A lone tryptophan sits on a helix in this site on the S4 domain-containing protein YaaA, from the Terrabacteria group. The site also takes in a loop rich in arginine.

The target sequence: MDSIKISTEYITLGQFLKLADLIQSGGMSKWFLSEYEVFINGELDVRRGRKLRSGDKIEIPGFGVFTITS

The starting binder, an antibody Fv: VH: EVQLVESGGGLVQPGGSLRLSCAASGFSLSDYLMNWVRQAPGKGLEWVGEILSEKHHSTTHYAESVKGRFTISRDDSKNSLYLQMNSLKTEDTAVYYCARDPRSTRKGYDLNDKEAPWGQGTTVTVSS VL: DIVMTQTPLSLSVTPGQPASISCKSSQSLNDDDDSSPLNWVLQKPGQSPQRLIYELSLRFSGVPDRFSGSGSGTDFTLKISRVEAEDVGVYYCMQDYSLPTFGQGTKLEIK

Modelled complex:
């Protein structure tokens, strides 16, 4: 659905949340991940340091589906 | 009051299986991220894996060294955490601890639980 | 995996003197905020591990204020302002920025 373009090898889950406008600051990433379910290629993760690379699919119930592109 | 007690350790041959248990009291396991951590004789601590809270669908994650051989599960009716260890190797010899992660969905993201207990450990020896 | 490297690996301290333990991560534990998921754990002789510090600098219940944590990026420090006999044991740093990893440990002894 939505595409998040990156120019680096990866971004972190915390950086993604900010780029996708799901949080307004990096400090909110811990709150967001404890409050909501974030699936990366079908696997739920709760740590903002999870690496996301081109081709990864992020599904967040209530917010949408995102794809990382390069 | 908050307590974790591991059991199920013992001597097992390489290639064998063993299931460890961790009985919790004073809190509900389903509200917390729970960890298994091990310590080989004379060595440091090594994270083995985790099981997330029920809110996060009890999702499990594992260290690469045990992925595919170990499985973490939780039985809420017994308030107990399990570590199923298959295809055991001599390098799996260690004291195994269960531990509650300081983050708690009960208190929200910005509230860390200052009581994040470890169990006393249970010893697994993998030897011919 | 994020590798955590501790120095020194062994430390011998006169009672009442300060101690400092360094922990370096193989990659930054921060994105664009000030919080760091860097933790410190103590294992006293013959005992289970116990948690000392979480989120860089916050002490767990019952941990004396002579223990303090600091750092940023890849460089982190645990300080003990006045070492006491009960502080002997092995200190581990641990990151939970991604899948958790521990440092190799620093053994603290009283001389």
């Amino acid at each position: 659905m939505d595409s998040i373009k990156i120019s680096t090898e990866y971004i972190t889950l915390g950086q993604f949340l900010k780029l996708a406008d799901l949080i307004q600051s990096g400090g909110m990433s811990k709150w967001f991940l404890s409050e909501y379910e974030v699936f990366i290629n079908g696997e739920l993760d709760v740590r903002r340091g999870r690496k996301l690379r081109s081709g990864d699919k992020i599904e967040i119930p209530g917010f949408g589906v995102f794809t990382i592109t390069s | 009051e908050v307590q974790l007690v591991e059991s199920g350790g013992g001597l097992v041959q390489p290639g064998g299986s063993l299931r460890l248990s961790c009985a919790a009291s004073g809190f509900s396991l389903s509200d917390y991220l729970m960890n298994w951590v091990r310590q080989a004789p004379g060595k440091g601590l090594e994270w083995v894996g985790e099981i997330l809270s029920e809110k996060h669908h009890s999702t499990t994650h594992y260290a690469e060294s045990v992925k595919g051989r170990f499985t973490i599960s939780r039985d809420d009716s017994k308030n107990s955490l399990y570590l199923q260890m298959n295809s055991l190797k001599t390098e799996d010899t260690a004291v195994y601890y269960c531990a509650r992660d300081p983050r708690s969905t009960r208190k929200g993201y910005d509230l860390n639980d200052k009581e994040a207990p470890w169990g006393q450990g249970t010893t697994v020896t993998v030897s011919s | 995996d994020i590798v955590m490297t501790q120095t020194p690996l062994s430390l011998s301290v006169t009672p009442g003197q300060p101690a400092s333990i360094s922990c370096k991560s193989s990659q930054s534990l921060n994105d664009d905020d000030d919080s760091s998921p860097l933790n410190w754990v103590l294992q006293k002789p013959g005992q289970s591990p116990q948690r000392l510090i979480y989120e860089l600098s916050l002490r767990f219940s019952g941990v004396p204020d002579r223990f303090s944590g600091s750092g940023s990026g890849t460089d982190f420090t645990l300080k003990i302002s006045r070492v006491e006999a009960e502080d002997v044991g092995v200190y581990y740093c641990m990151q939970d920025y991604s899948l958790p990893t521990f440092g190799q440990g620093t053994k603290l002894e009283i001389k």

All structures and binding effects here are computed, not measured. Binder residues carry H: for the heavy chain or L: for the light, while target residues have no prefix. Numbering runs sequentially along each chain. The parent sequence is the best design so far.

## H:56 in CDR-H2

H:H56 hydrogen-bonds to the L33 backbone and rests against S34, L44 and V46. Will H to A at position H:56 let the binder engage more strongly? No, less strongly, by prediction. Alanine keeps only the L44 contact and the binder shifts, suggesting that the ring helps seat this loop.

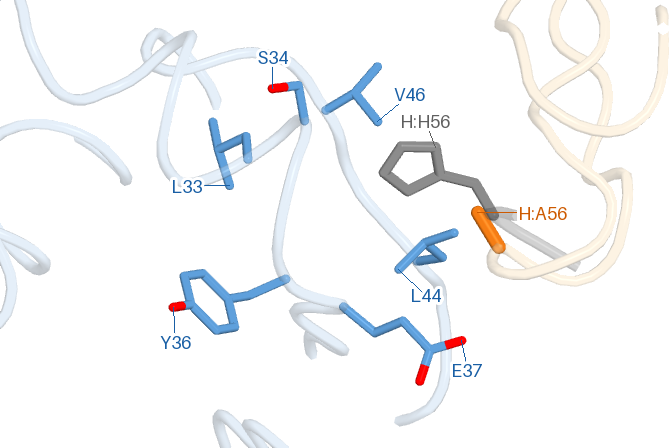
H to A at position H:56 (old side chain gray, new orange), with target residues including L33, S34, L44 and V46 in blue. Throughout, dashed lines are the polar contacts of just the one model drawn; the text goes by what most predictions agree on, which may be fewer bonds.

## L:55 in CDR-L2

L:E55 forms a salt bridge with K30. Is binding preserved, improved or reduced following E to L at position L:55? Predicted binding is reduced. No reliable bound arrangement emerges, plausibly because leucine cannot balance the target's positive charge.

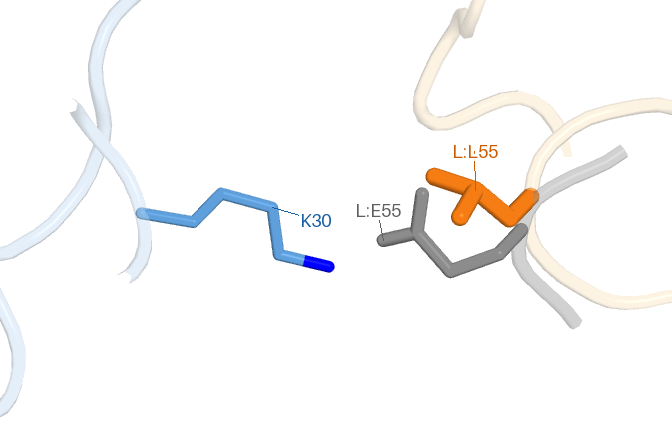
E to L at position L:55, with K30.

## L:55 and L:97

While L:E55 pairs with K30, L:Y97 lies against R48 and G49, bonding backbone to backbone with G49. Do E to A at position L:55 and Y to M at position L:97 leave the target bound more firmly? No, far less firmly in the model, with the binder's placement uncertain. Losing the charge, the ring or both could be responsible.

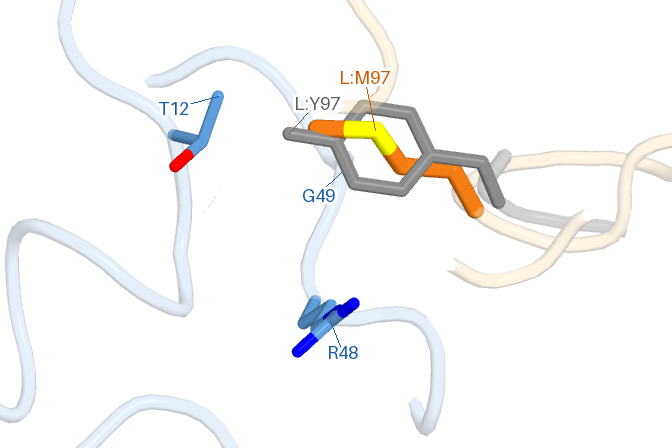
Y to M at position L:97, with T12, R48 and G49.

## H:50 and L:97

H:E50 forms a salt bridge with R47, next to the stretch L:Y97 covers. Is binding impaired by E to V at position H:50 with Y to A at position L:97? Yes, predicted binding is severely impaired, and no dependable complex results. Both mutations probably weaken the grip on the arginine-rich loop, though their shares are unknown.

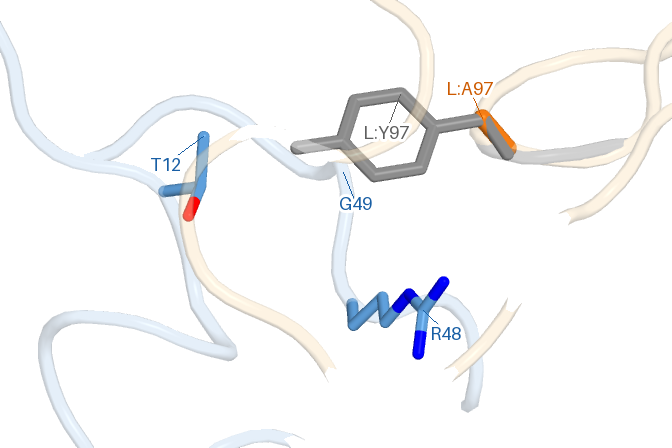
Y to A at position L:97, overlaid on the parent's pose, with T12, R48 and G49.

## L:37 in CDR-L1

L:P37 only grazes R48. Would you expect P to A at position L:37 to loosen the hold? No, it greatly tightens the predicted hold, and this mutant becomes the parent sequence. Alanine also just brushes R48, but L:D31 now meets G14 and L:D33 meets S25. Removing proline's backbone constraint may let the loop settle better.

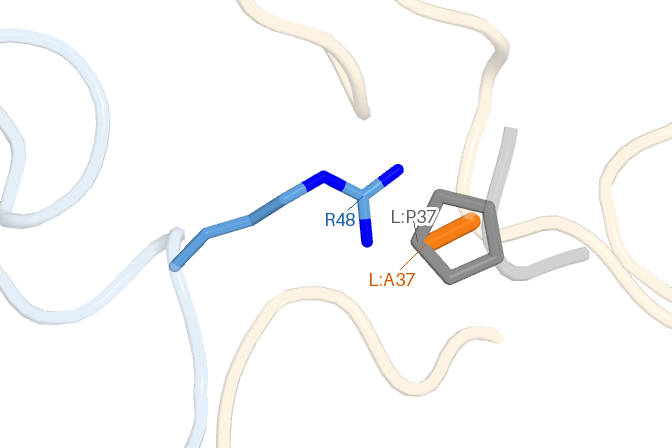
P to A at position L:37, with R48.

## L:96 and L:100

The L:D96 backbone hydrogen-bonds to R47, and L:P100 leans on that same arginine. Is D to Q at position L:96 with P to D at position L:100 an improvement? No, it is a large predicted step backward, leaving no trustworthy pose. An acid near arginine looks attractive, but these mutations may disturb the shape of CDR-L3.

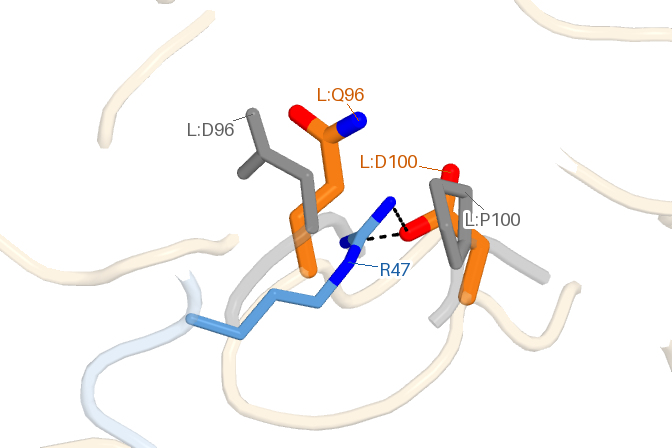
D to Q at position L:96 and P to D at position L:100, with R47.

## H:108 in CDR-H3

H:G108 skims S34 and E35. Will G to R at position H:108 let the binder engage more strongly? No, less strongly, as computed. The arginine finds no lasting partner, and the CDR-L1 contacts with G14 and S25 disappear. CDR-H3 may need glycine's small size or flexibility here.

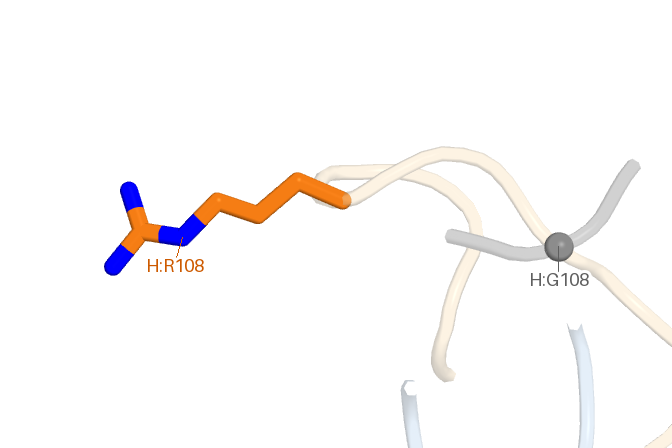
G to R at position H:108, with the parent overlaid on the mutant's pose.

## H:109 in CDR-H3

H:Y109 rests on W31. Is binding preserved, improved or reduced following Y to F at position H:109? It is preserved in the prediction, and the parent sequence stays. Phenylalanine merely brushes G27, so tyrosine's contact with W31 seems dispensable.

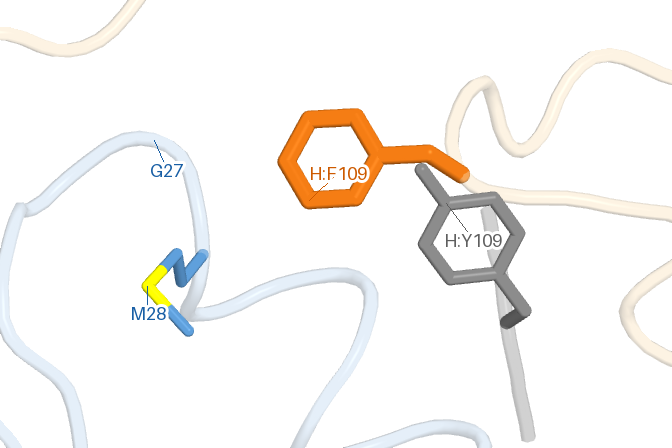
Y to F at position H:109, the parent overlaid on the mutant's pose, with G27 and M28.

## H:109 and L:33

H:Y109 touches W31, while L:D33 pairs with K18, contacts S25 and hydrogen-bonds to the G26 backbone. Do Y to D at position H:109 and D to S at position L:33 leave the target bound more firmly? No, about as firmly in the model, so neither is kept. The binder shifts, and neither new residue holds a steady contact. The contacts do not explain why so little changes.

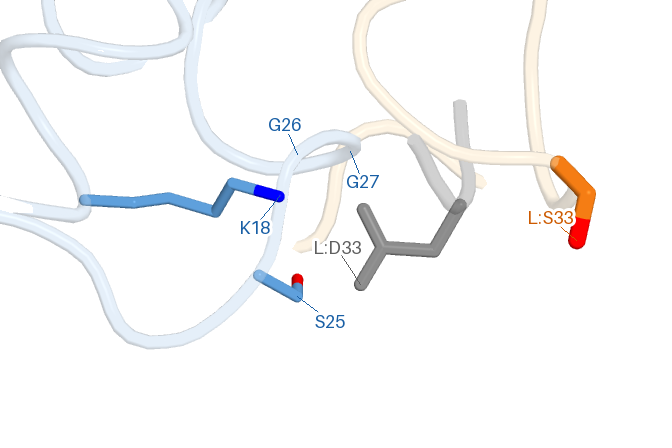
D to S at position L:33, with K18, S25, G26 and G27.

## H:109 and L:31

L:D31 hydrogen-bonds to T12 and sits against G14, and H:Y109 still meets W31. Is binding impaired by Y to G at position H:109 with D to Y at position L:31? Yes, heavily by prediction, and the binder cannot be placed with confidence. Earlier tolerance at H:109 casts suspicion on the bulky tyrosine at L:31, but glycine could also unsettle CDR-H3.

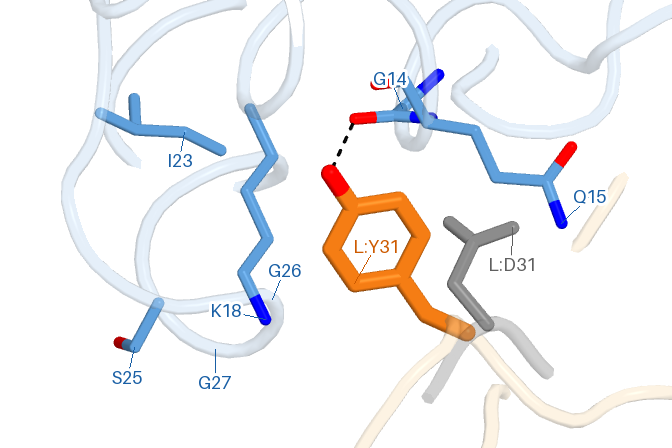
D to Y at position L:31, with target residues including G14, Q15 and K18.

## H:104 and H:110

Neither H:S104 nor H:D110 touches the target consistently. Would you expect S to V at position H:104 and D to V at position H:110 to loosen the hold? No, they tighten the modelled hold, and both join the parent sequence.

H:V104 nestles against K30 and W31, while H:V110 finds no steady partner. H:R106 also gains contact with M28 and W31, and H:D101 pairs with K30. Covering the helix's nonpolar surface probably helps, though neither mutation is tested alone.

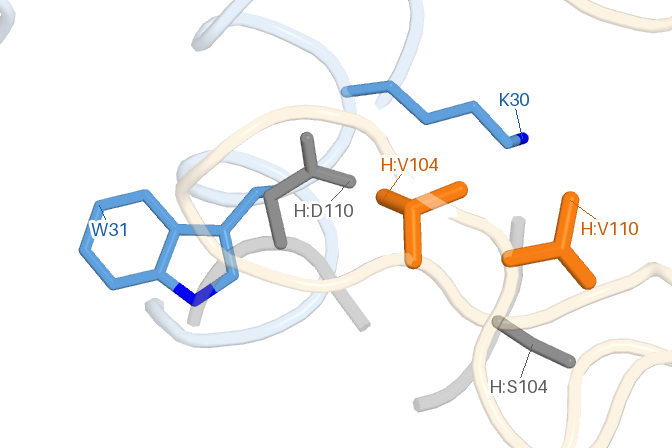
S to V at position H:104 and D to V at position H:110, the parent overlaid on the mutant's pose, with K30 and W31.

## L:31 in CDR-L1

L:D31 bonds to T12 and contacts G14 and Q15. Is D to E at position L:31 an improvement? No, it is predicted to be on par, and is not kept. The longer acid instead meets G26 and forms a salt bridge with R48, apparently an even trade.

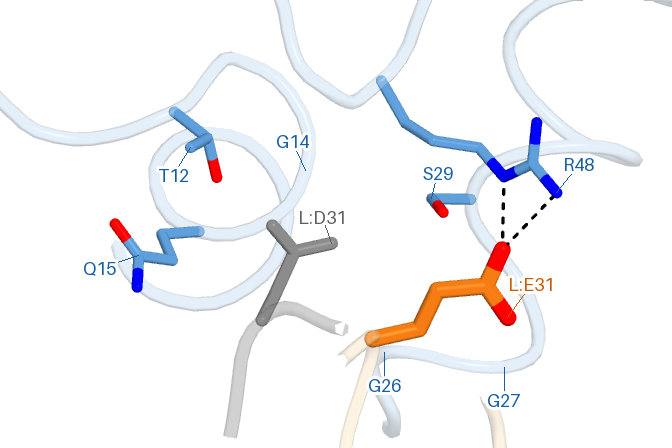
D to E at position L:31, with target residues including T12, G26 and R48.

## L:97 in CDR-L3

L:Y97 covers R48 and G49 and shares a backbone hydrogen bond with G49. Will Y to F at position L:97 let the binder engage more strongly? Yes, more strongly by prediction, and the mutation is carried forward. Phenylalanine keeps those contacts and adds T12, suggesting that the ring fits better without its hydroxyl.

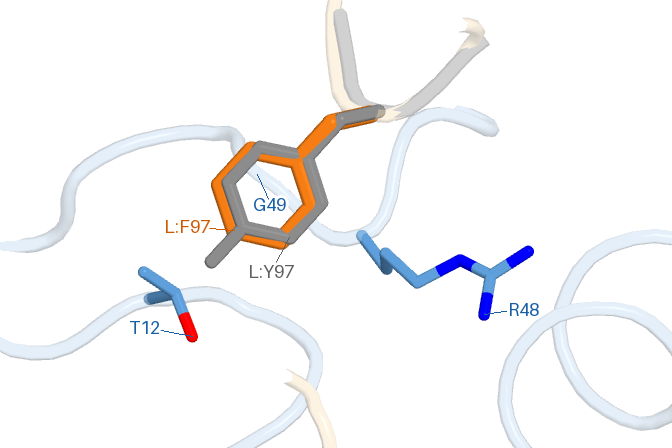
Y to F at position L:97, with T12, R48 and G49.

## H:55 and H:106

H:K55 forms a salt bridge with E35, while H:R106 hydrogen-bonds to Q24 and lies across M28 and W31. Is binding preserved, improved or reduced following K to N at position H:55 and R to N at position H:106? Predicted binding is sharply reduced. H:N55 scarcely reaches the target, and H:N106 retains only W31. Lost reach and charge, at either position or both, are the likely cause.

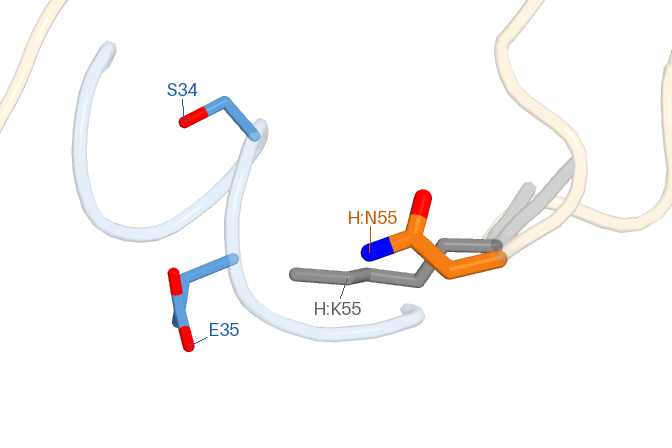
K to N at position H:55, with S34 and E35.

## H:33 and L:96

H:L33 lightly touches V46 and R47, and L:D96 now pairs with K30. Do L to V at position H:33 and D to W at position L:96 leave the target bound more firmly? No, far less firmly, as computed. Valine makes no lasting contact, and tryptophan only grazes K30 and R47. The lost salt bridge is a plausible cause, but valine may contribute.

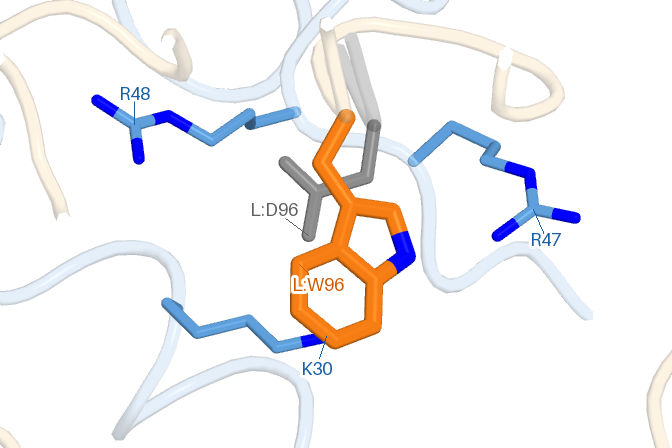
D to W at position L:96, with K30, R47 and R48.

## What the predictions favor

The best design combines P to A at position L:37, S to V at position H:104, D to V at position H:110 and Y to F at position L:97. It is predicted to bind far better than the start, with a confidently modelled interface.

Its sequence: VH: EVQLVESGGGLVQPGGSLRLSCAASGFSLSDYLMNWVRQAPGKGLEWVGEILSEKHHSTTHYAESVKGRFTISRDDSKNSLYLQMNSLKTEDTAVYYCARDPRVTRKGYVLNDKEAPWGQGTTVTVSS VL: DIVMTQTPLSLSVTPGQPASISCKSSQSLNDDDDSSALNWVLQKPGQSPQRLIYELSLRFSGVPDRFSGSGSGTDFTLKISRVEAEDVGVYYCMQDFSLPTFGQGTKLEIK

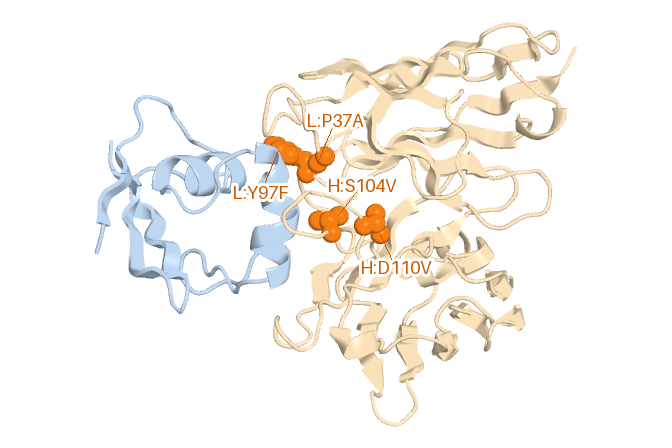
The final complex, target pale blue and binder pale orange, with side chains that differ from the start as orange spheres.

The predictions favor acids facing the target's basic residues: in the final model, H:E50 meets R47, L:D31 and L:E55 meet R48, and L:D96 and H:D101 meet K30. They also favor phenylalanine at L:97 over R48 and G49, histidine at H:56 against S34, L44 and V46, and alanine over proline at L:37. Along the helix, the preferred combination has a small nonpolar residue at H:104 against K30 and W31, with long basic side chains at H:106 and H:55 reaching W31 and E35, respectively.

H:109 appears more forgiving. Avoid arginine at H:108 and, judging largely from paired mutations, avoid making the acids at H:50 and L:55 nonpolar, removing the ring at L:97, or putting bulky aromatics at L:31 and L:96.